The target is the C-terminal domain-containing protein Sco4008, an HTH-type transcriptional repressor from Streptomyces; the sequence here may cover just one domain.

Target sequence: MIDRVLDVGAETVPFDAEDIPGVAGQIFDNLIAHPDLMRLLSWKLLERPGATDQEVATYTAKTTAVAAAQEQGRVEPELGPEDLVAFVLALTQAWFSLTGGMSPTSGSDPWSTRRLARHRDAVVDAVRQITTPHR

The starting design is a 91-residue minibinder: SSRKKSKKELAGTLRFLMILYERLVKQLKENPENSKDFYENIEDLKEEFEEVLEELKEFADELDEETKENIKLAKKYIKALEKMLKEIEAQ

Structure prediction before any mutation:
């Protein structure tokens, strides 16, 4: 059950190295649509640290696809493919980790429609910046 | 940043806003006596839908069938959001 839920989250988003910003958007959307996924991920990290064989295989497939796209000049090569994939995943998840413990200073609700829409744009934009080749 | 979004990015934004609509409807269903607390979210979601639909007009002849269907559904969601706002305002 837990492995299937994790698969529905990150592993069920098709990884398209031609559109990594779009993949990041879809991962974020899945986390919003399925708020229990972050709770399950947090429990897994605390109770059963370490990657399963399936998690390793999924990560390796993503890093292999990134490396191939970097070689073709379609993805920025400055970051190693493992770091790039890790940063993309971290960016999609960060809001859930940070805002769970933070109070809004100006009365803004971190889960409001406007805040979530703005944050999604920021995630996609950040991923675009690290994945777009520099000339 | 005010970078102009591509057709693909706008279609993705539209799908995201539809997810936020489902989340809002669930919240209202779970909190029926507190609908006034959601007024700003209802208003903002309507505005976000209107903005993305306006931007998608530029690409009308290039849109795939999924996006065309989502535009039709989003127009229905806008009307539903307007109704929700009026119902809260009448309280």
């Amino acid at each position: 059950m837990i492995d299937r839920v994790l698969d529905v989250g990150a592993e069920t988003v098709p990884f398209d190295a031609e559109d990594i910003p779009g993949v990041a958007g879809q991962i974020f959307d899945n986390l919003i649509a399925h708020p229990d996924l972050m709770r399950l991920l947090s429990w897994k990290l605390l109770e059963r640290p370490g990657a399963t064989d399936q998690e390793v295989a999924t990560y390796t497939a993503k890093t292999t696809a990134v490396a191939a796209a970097q070689e073709q000049g379609r993805v920025e090569p400055e970051l190693g493919p493992e770091d790039l994939v890790a940063f993309v995943l971290a960016l999609t998840q960060a809001w859930f980790s940070l805002t769970g413990g933070m109070s809004p200073t100006s009365g803004s609700d971190p889960w409001s429609t406007r805040r979530l829409a703005r944050h999604r744009d920021a995630v996609v934009d950040a991923v675009r910046q690290i994945t777009t080749p520099h000339r | 940043s005010s970078r102009k979004k591509s057709k693909k990015e706008l279609a993705g934004t539209l799908r995201f806003l539809m997810i936020l609509y489902e989340r809002l409807v669930k919240q209202l269903k779970e909190n029926p006596e507190n609908s006034k607390d959601f007024y700003e979210n209802i208003e903002d979601l309507k505005e976000e839908f209107e903005e993305v639909l306006e931007e998608l007009k530029e690409f009308a002849d290039e849109l795939d069938e999924e996006t065309k269907e989502n535009i039709k559904l989003a127009k229905k969601y806008i009307k539903a959001l307007e109704k929700m706002l009026k119902e809260i305002e009448a309280q």

The site brings together target helix residues F28, D29, I32 and A33, a helical stretch from T113 to R128, and loop residues D16, D19, W111 and S112. Binder helices 1 and 2 face it. All structures and outcomes below come from a structural model, so they are likely but unverified predictions.

## Step 1: R23H, L45A

With R23H in helix 1 and L45A in helix 2, the binder is predicted to bind much more weakly. R23 hydrogen-bonds to the backbone of target W111, and L45 rests against target T113. Both replacements are shorter and may fall short of these partners, but the variant cannot be placed reliably. The start remains the working design.

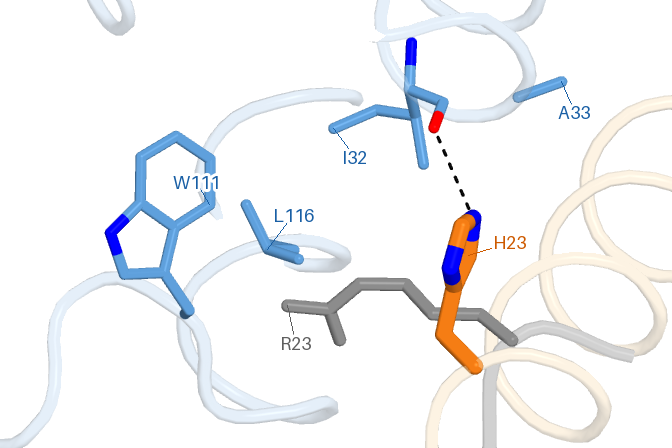
R23H near target I32, A33, W111 and L116, with the old side chain gray, the new one orange and the target's residues blue. Throughout, dashed lines are the polar contacts of just the one model drawn; the text counts only contacts that most of the models share.

## Step 2: K8D, I19P, D44T

Together, K8D, I19P and D44T are predicted to weaken binding sharply. The binding position becomes uncertain. Binder K8 forms a salt bridge with target D19, which an aspartate would repel. Proline could distort helix 1 where I19 lies against target D29 and A33, and threonine removes the binder's D44 charge beside target R114. Any of these could contribute.

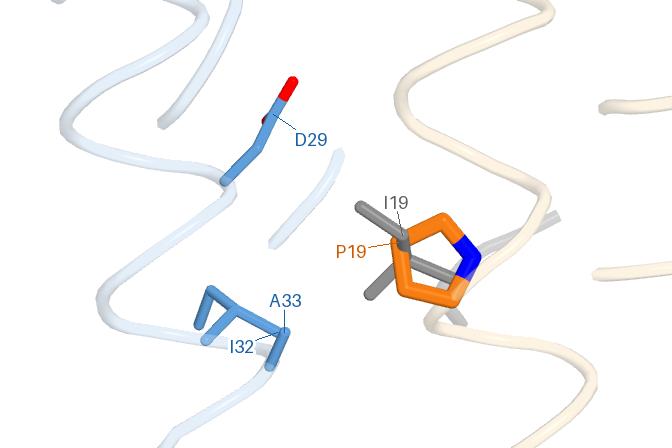
I19P, laid onto the earlier design's pose, with target D29, I32 and A33.

## Step 3: K8Y, F16Q, D44Y

After K8Y, F16Q and D44Y, predicted binding is far weaker. No dependable pose emerges. Binder F16, in helix 1, nestles among target F28, D29, I32, L116, A117 and R120, a largely nonpolar surface that probably suits glutamine poorly. The tyrosines also remove charges facing target D19 and R114, so the cause may be shared.

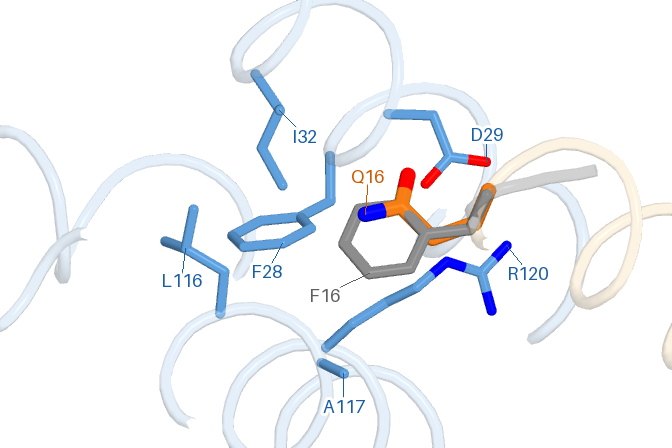
F16Q among target F28, D29, I32, L116, A117 and R120.

## Step 4: E9D, E47S, E48Q

The variant carrying E9D, E47S and E48Q is predicted to bind much more weakly. Binder D9 keeps the salt bridge that E9 makes with target R128. In helix 2, S47 loses a glancing contact with target R114, while Q48, like E48, only brushes the target. Removing acids near target arginines may matter, but these small contact differences do not explain so large a drop.

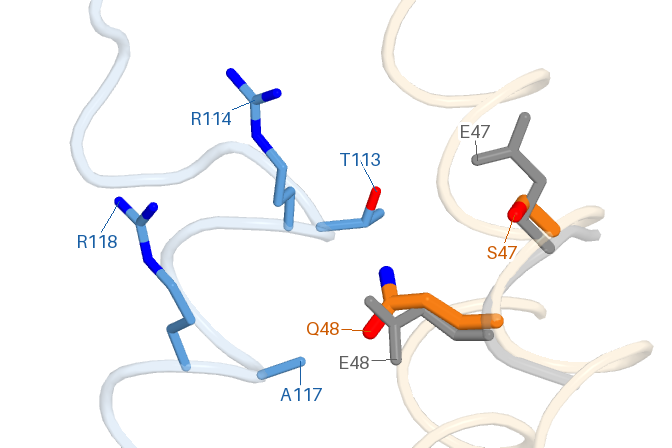
E48Q and E47S with target T113, R114, A117 and R118.

## Step 5: R3N, F16L, I19V

Predicted binding is much weaker with R3N, F16L and I19V. The model finds no convincing placement. Replacing R3, in the binder's opening loop, removes both packing and a like-charge encounter with target R128. L16 and V19 stay hydrophobic but are smaller, and may leave gaps around target D29, I32 and A33.

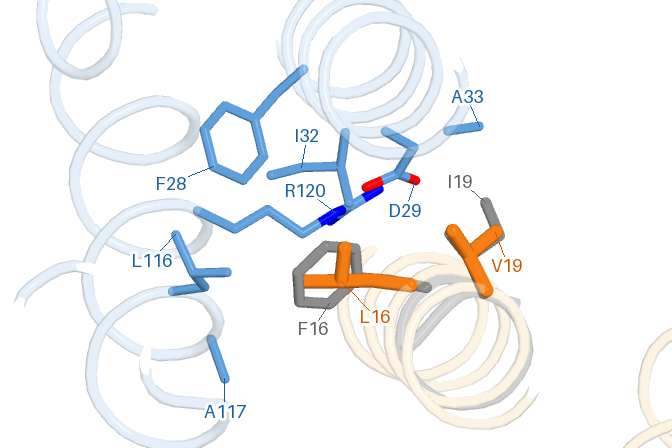
F16L and I19V facing target F28, D29, I32, A33, L116, A117 and R120.

## Step 6: F16Y, D44R, E47Q

Combining F16Y, D44R and E47Q is predicted to weaken binding greatly. The pose is again unresolved. Tyrosine keeps the ring of binder F16 but adds a hydroxyl that may be hard to accommodate. Meanwhile, helix 2 loses acids and gains a positive charge beside target R114, so tyrosine cannot be judged alone.

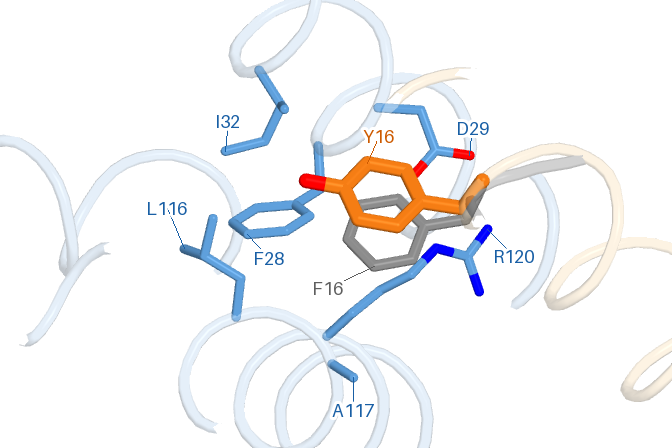
F16Y, overlaid on the earlier design's pose, amid target F28, I32, L116 and R120.

## Step 7: E30D, E40Q, D61K

With E30D in helix 1 and E40Q and D61K in helix 2, the binder is predicted to bind more tightly. None of these positions touches the target consistently, before or after, so their contacts offer no explanation. Reduced negative charge or a shift in the helices might contribute. This becomes the working design, in which binder E47 forms a salt bridge with target R114, and binder E48 with target R114 and R118.

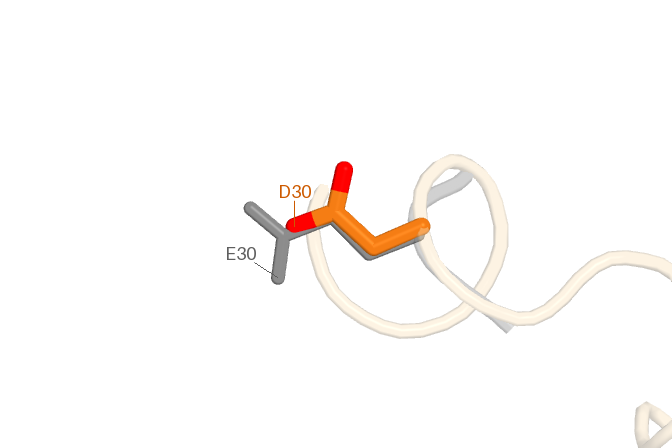
E30D, with no target residue near enough to draw.

## Step 8: R23M, N41R

The pair R23M and N41R is predicted to weaken binding severely. Where the variant sits is unclear. Methionine cannot donate the hydrogen bond that binder R23 gives the target W111 backbone. N41, in helix 2, fits against target S112 and T113 and hydrogen-bonds to the latter's backbone, an arrangement that a long arginine may not reproduce.

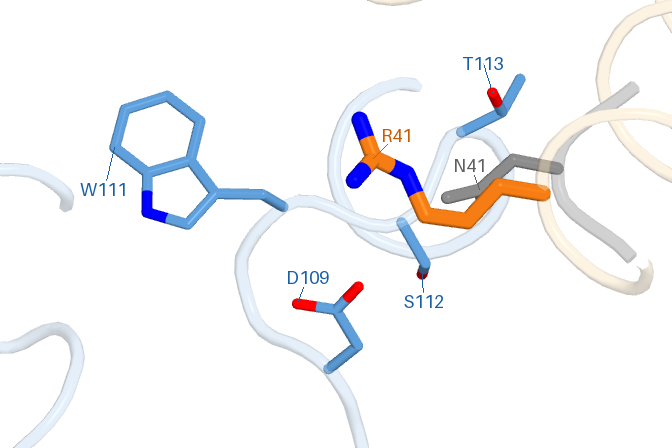
N41R beside target D109, W111, S112 and T113.

## Step 9: T13Q, R23S, E48I

For T13Q, R23S and E48I, predicted binding is far weaker. No trustworthy complex results. Binder T13, in helix 1, only grazes target R120 and D121. Serine is probably too short to replace R23 at the target W111 backbone, and isoleucine cannot keep E48's salt bridges to target R114 and R118. Their separate effects are unknown.

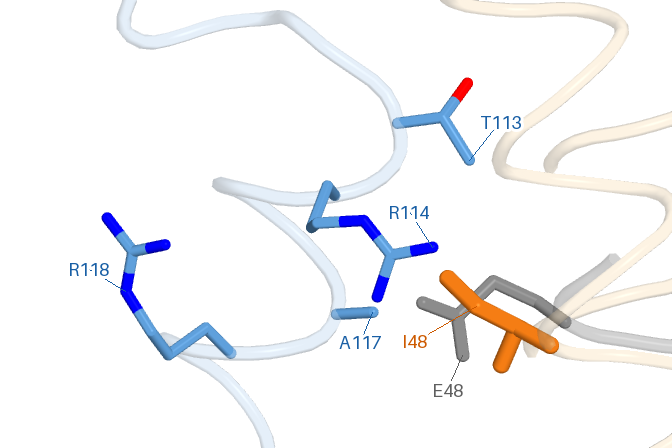
E48I near target T113, R114, A117 and R118.

## Step 10: T13S, E48R

Changing the binder by T13S and E48R is predicted to weaken binding. S13 just reaches target R120. R48 lies against target A117 but loses the salt bridges to target R114 and R118, whose positive charge may now oppose it. Elsewhere, binder F16 loses its packing with target I32, and binder L20 with target T113.

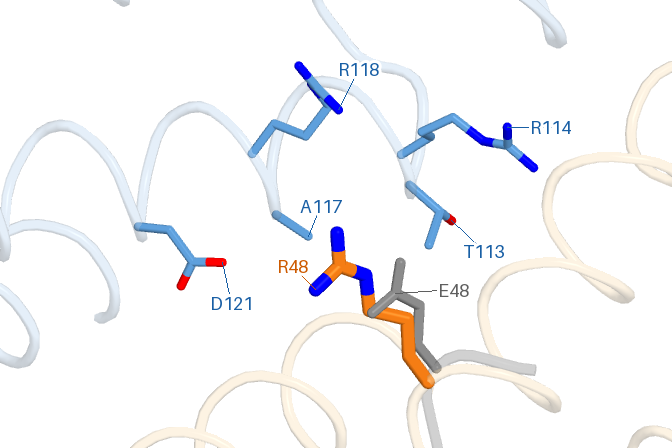
E48R with target T113, R114, A117, R118 and D121.

## Step 11: E9D, F16M, E48K

A binder with E9D, F16M and E48K is predicted to bind far more weakly. Its position cannot be pinned down. The changes shorten the acid facing target R128, swap the flat F16 ring for a flexible chain, and put a positive charge near target R114 and R118. Each could plausibly hurt.

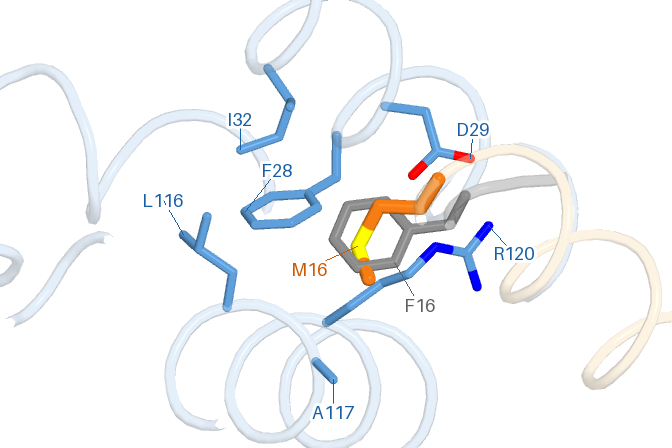
F16M surrounded by target F28, D29, I32, L116, A117 and R120.

## Step 12: E9Q, R15Y, E48D

Predicted binding becomes much weaker with E9Q, R15Y and E48D. The modelled placement is unreliable. Glutamine cannot keep binder E9's salt bridge to target R128, though it removes a like charge near target D125. D48 retains its charge with less reach, and binder R15 has no persistent target contact to lose.

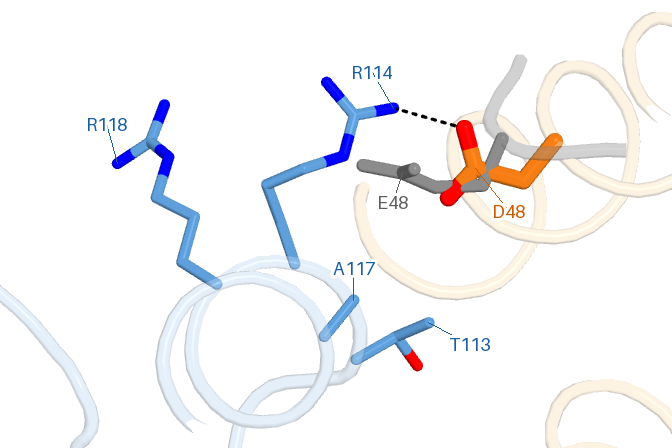
E48D opposite target T113, R114, A117 and R118.

## Step 13: N41L, E47D, E51A

Making N41L, E47D and E51A, all in helix 2, is predicted to weaken binding substantially. No clear binding mode remains. Leucine lacks the amide with which binder N41 hydrogen-bonds to the target T113 backbone. D47 may struggle to reach target R114, which binder E51 only skims.

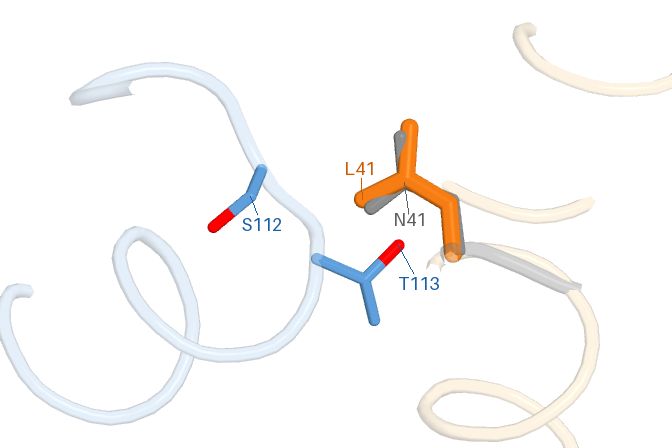
N41L, superimposed on the earlier design's pose, next to target S112 and T113.

## Step 14: T13D, E48L

Together, T13D and E48L are predicted to strengthen binding. Binder D13 turns a marginal contact into a salt bridge with target R120, despite the like charge of target D121 nearby. L48 gives up the E48 salt bridges and packs against target R114, presumably using the arginine's nonpolar stem. Either change, or both, may be responsible.

Binder I19 gains packing with target I32, and N41 gains a backbone hydrogen bond to target T113. The F16 and L20 contacts lost in step 10 disappear here too, so they seem dispensable. Both changes enter the working design.

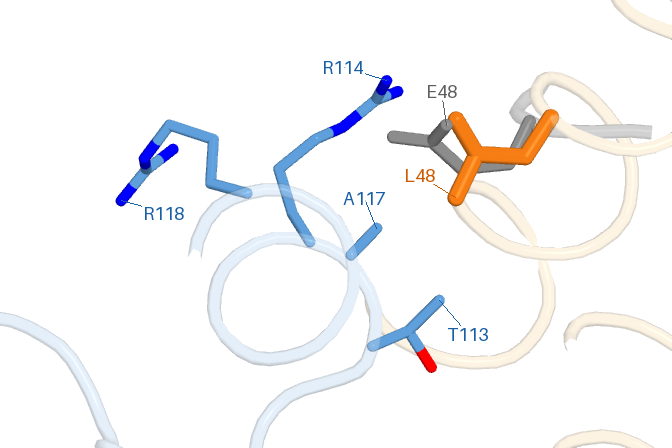
E48L with target T113, R114, A117 and R118.

## Step 15: K4P, N34K, E51D

With K4P, N34K and E51D, predicted binding is about the same. Binder positions 4 and 34 lie in loops without lasting target contacts, and D51 loses only a faint touch on target R114. The working design stays as it is.

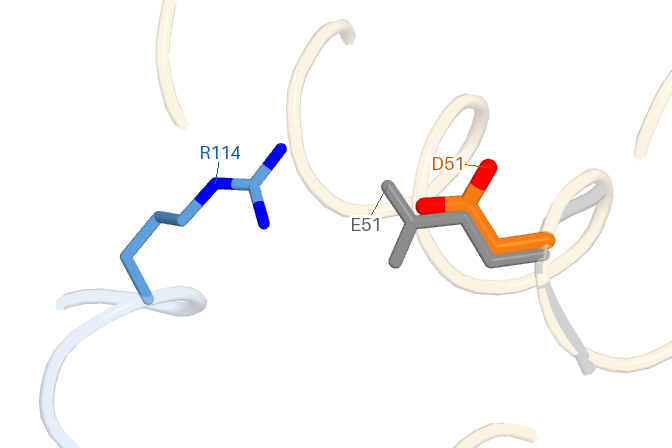
E51D and target R114.

## Step 16: F49L, E87N

F49L in helix 2 and E87N in helix 3 leave predicted binding essentially unchanged. Neither position engages the target steadily, and binder K8 loses its packing on target D19 at no evident cost. These changes are not carried forward.

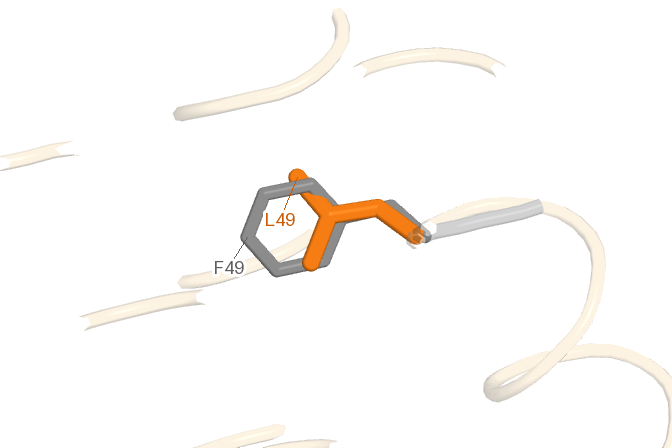
F49L, with no target residue close enough to show.

## What the target wants

The best design, from step 14, carries T13D, E30D, E40Q, E48L and D61K. It has a confidently modelled interface and is predicted to bind much more tightly than the start.

Final sequence: SSRKKSKKELAGDLRFLMILYERLVKQLKDNPENSKDFYQNIEDLKELFEEVLEELKEFAKELDEETKENIKLAKKYIKALEKMLKEIEAQ

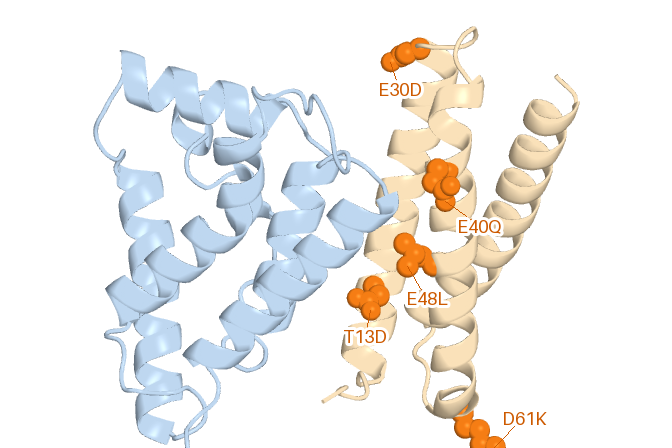
The final complex, with the target pale blue, the binder pale orange and side chains that differ from the start as orange spheres.

Because every step combines changes, single-position preferences are inferences. The predictions favor a hydrophobic center on the binder: phenylalanine at 16 against target F28, L116 and A117, isoleucine at 19 against target I32 and A33, and leucine at 45 against target T113. Beside it, they favor keeping binder R23 and N41 to hydrogen-bond with the target backbone at W111 and T113.

Around this center, they favor complementary charges. Binder K5 pairs with target D121, and binder K8 with target D16 and D19. Binder acids meet target arginines: E9 with R128, D13 with R120, and D44 and E47 with R114. Binder position 48 need not be acidic, since leucine serves there alongside D13.

The predictions argue against shrinking or adding polarity to the hydrophobic center, putting proline within helix 1, removing the side chains that bond to the target backbone, and placing positive charges opposite target R114 and R118.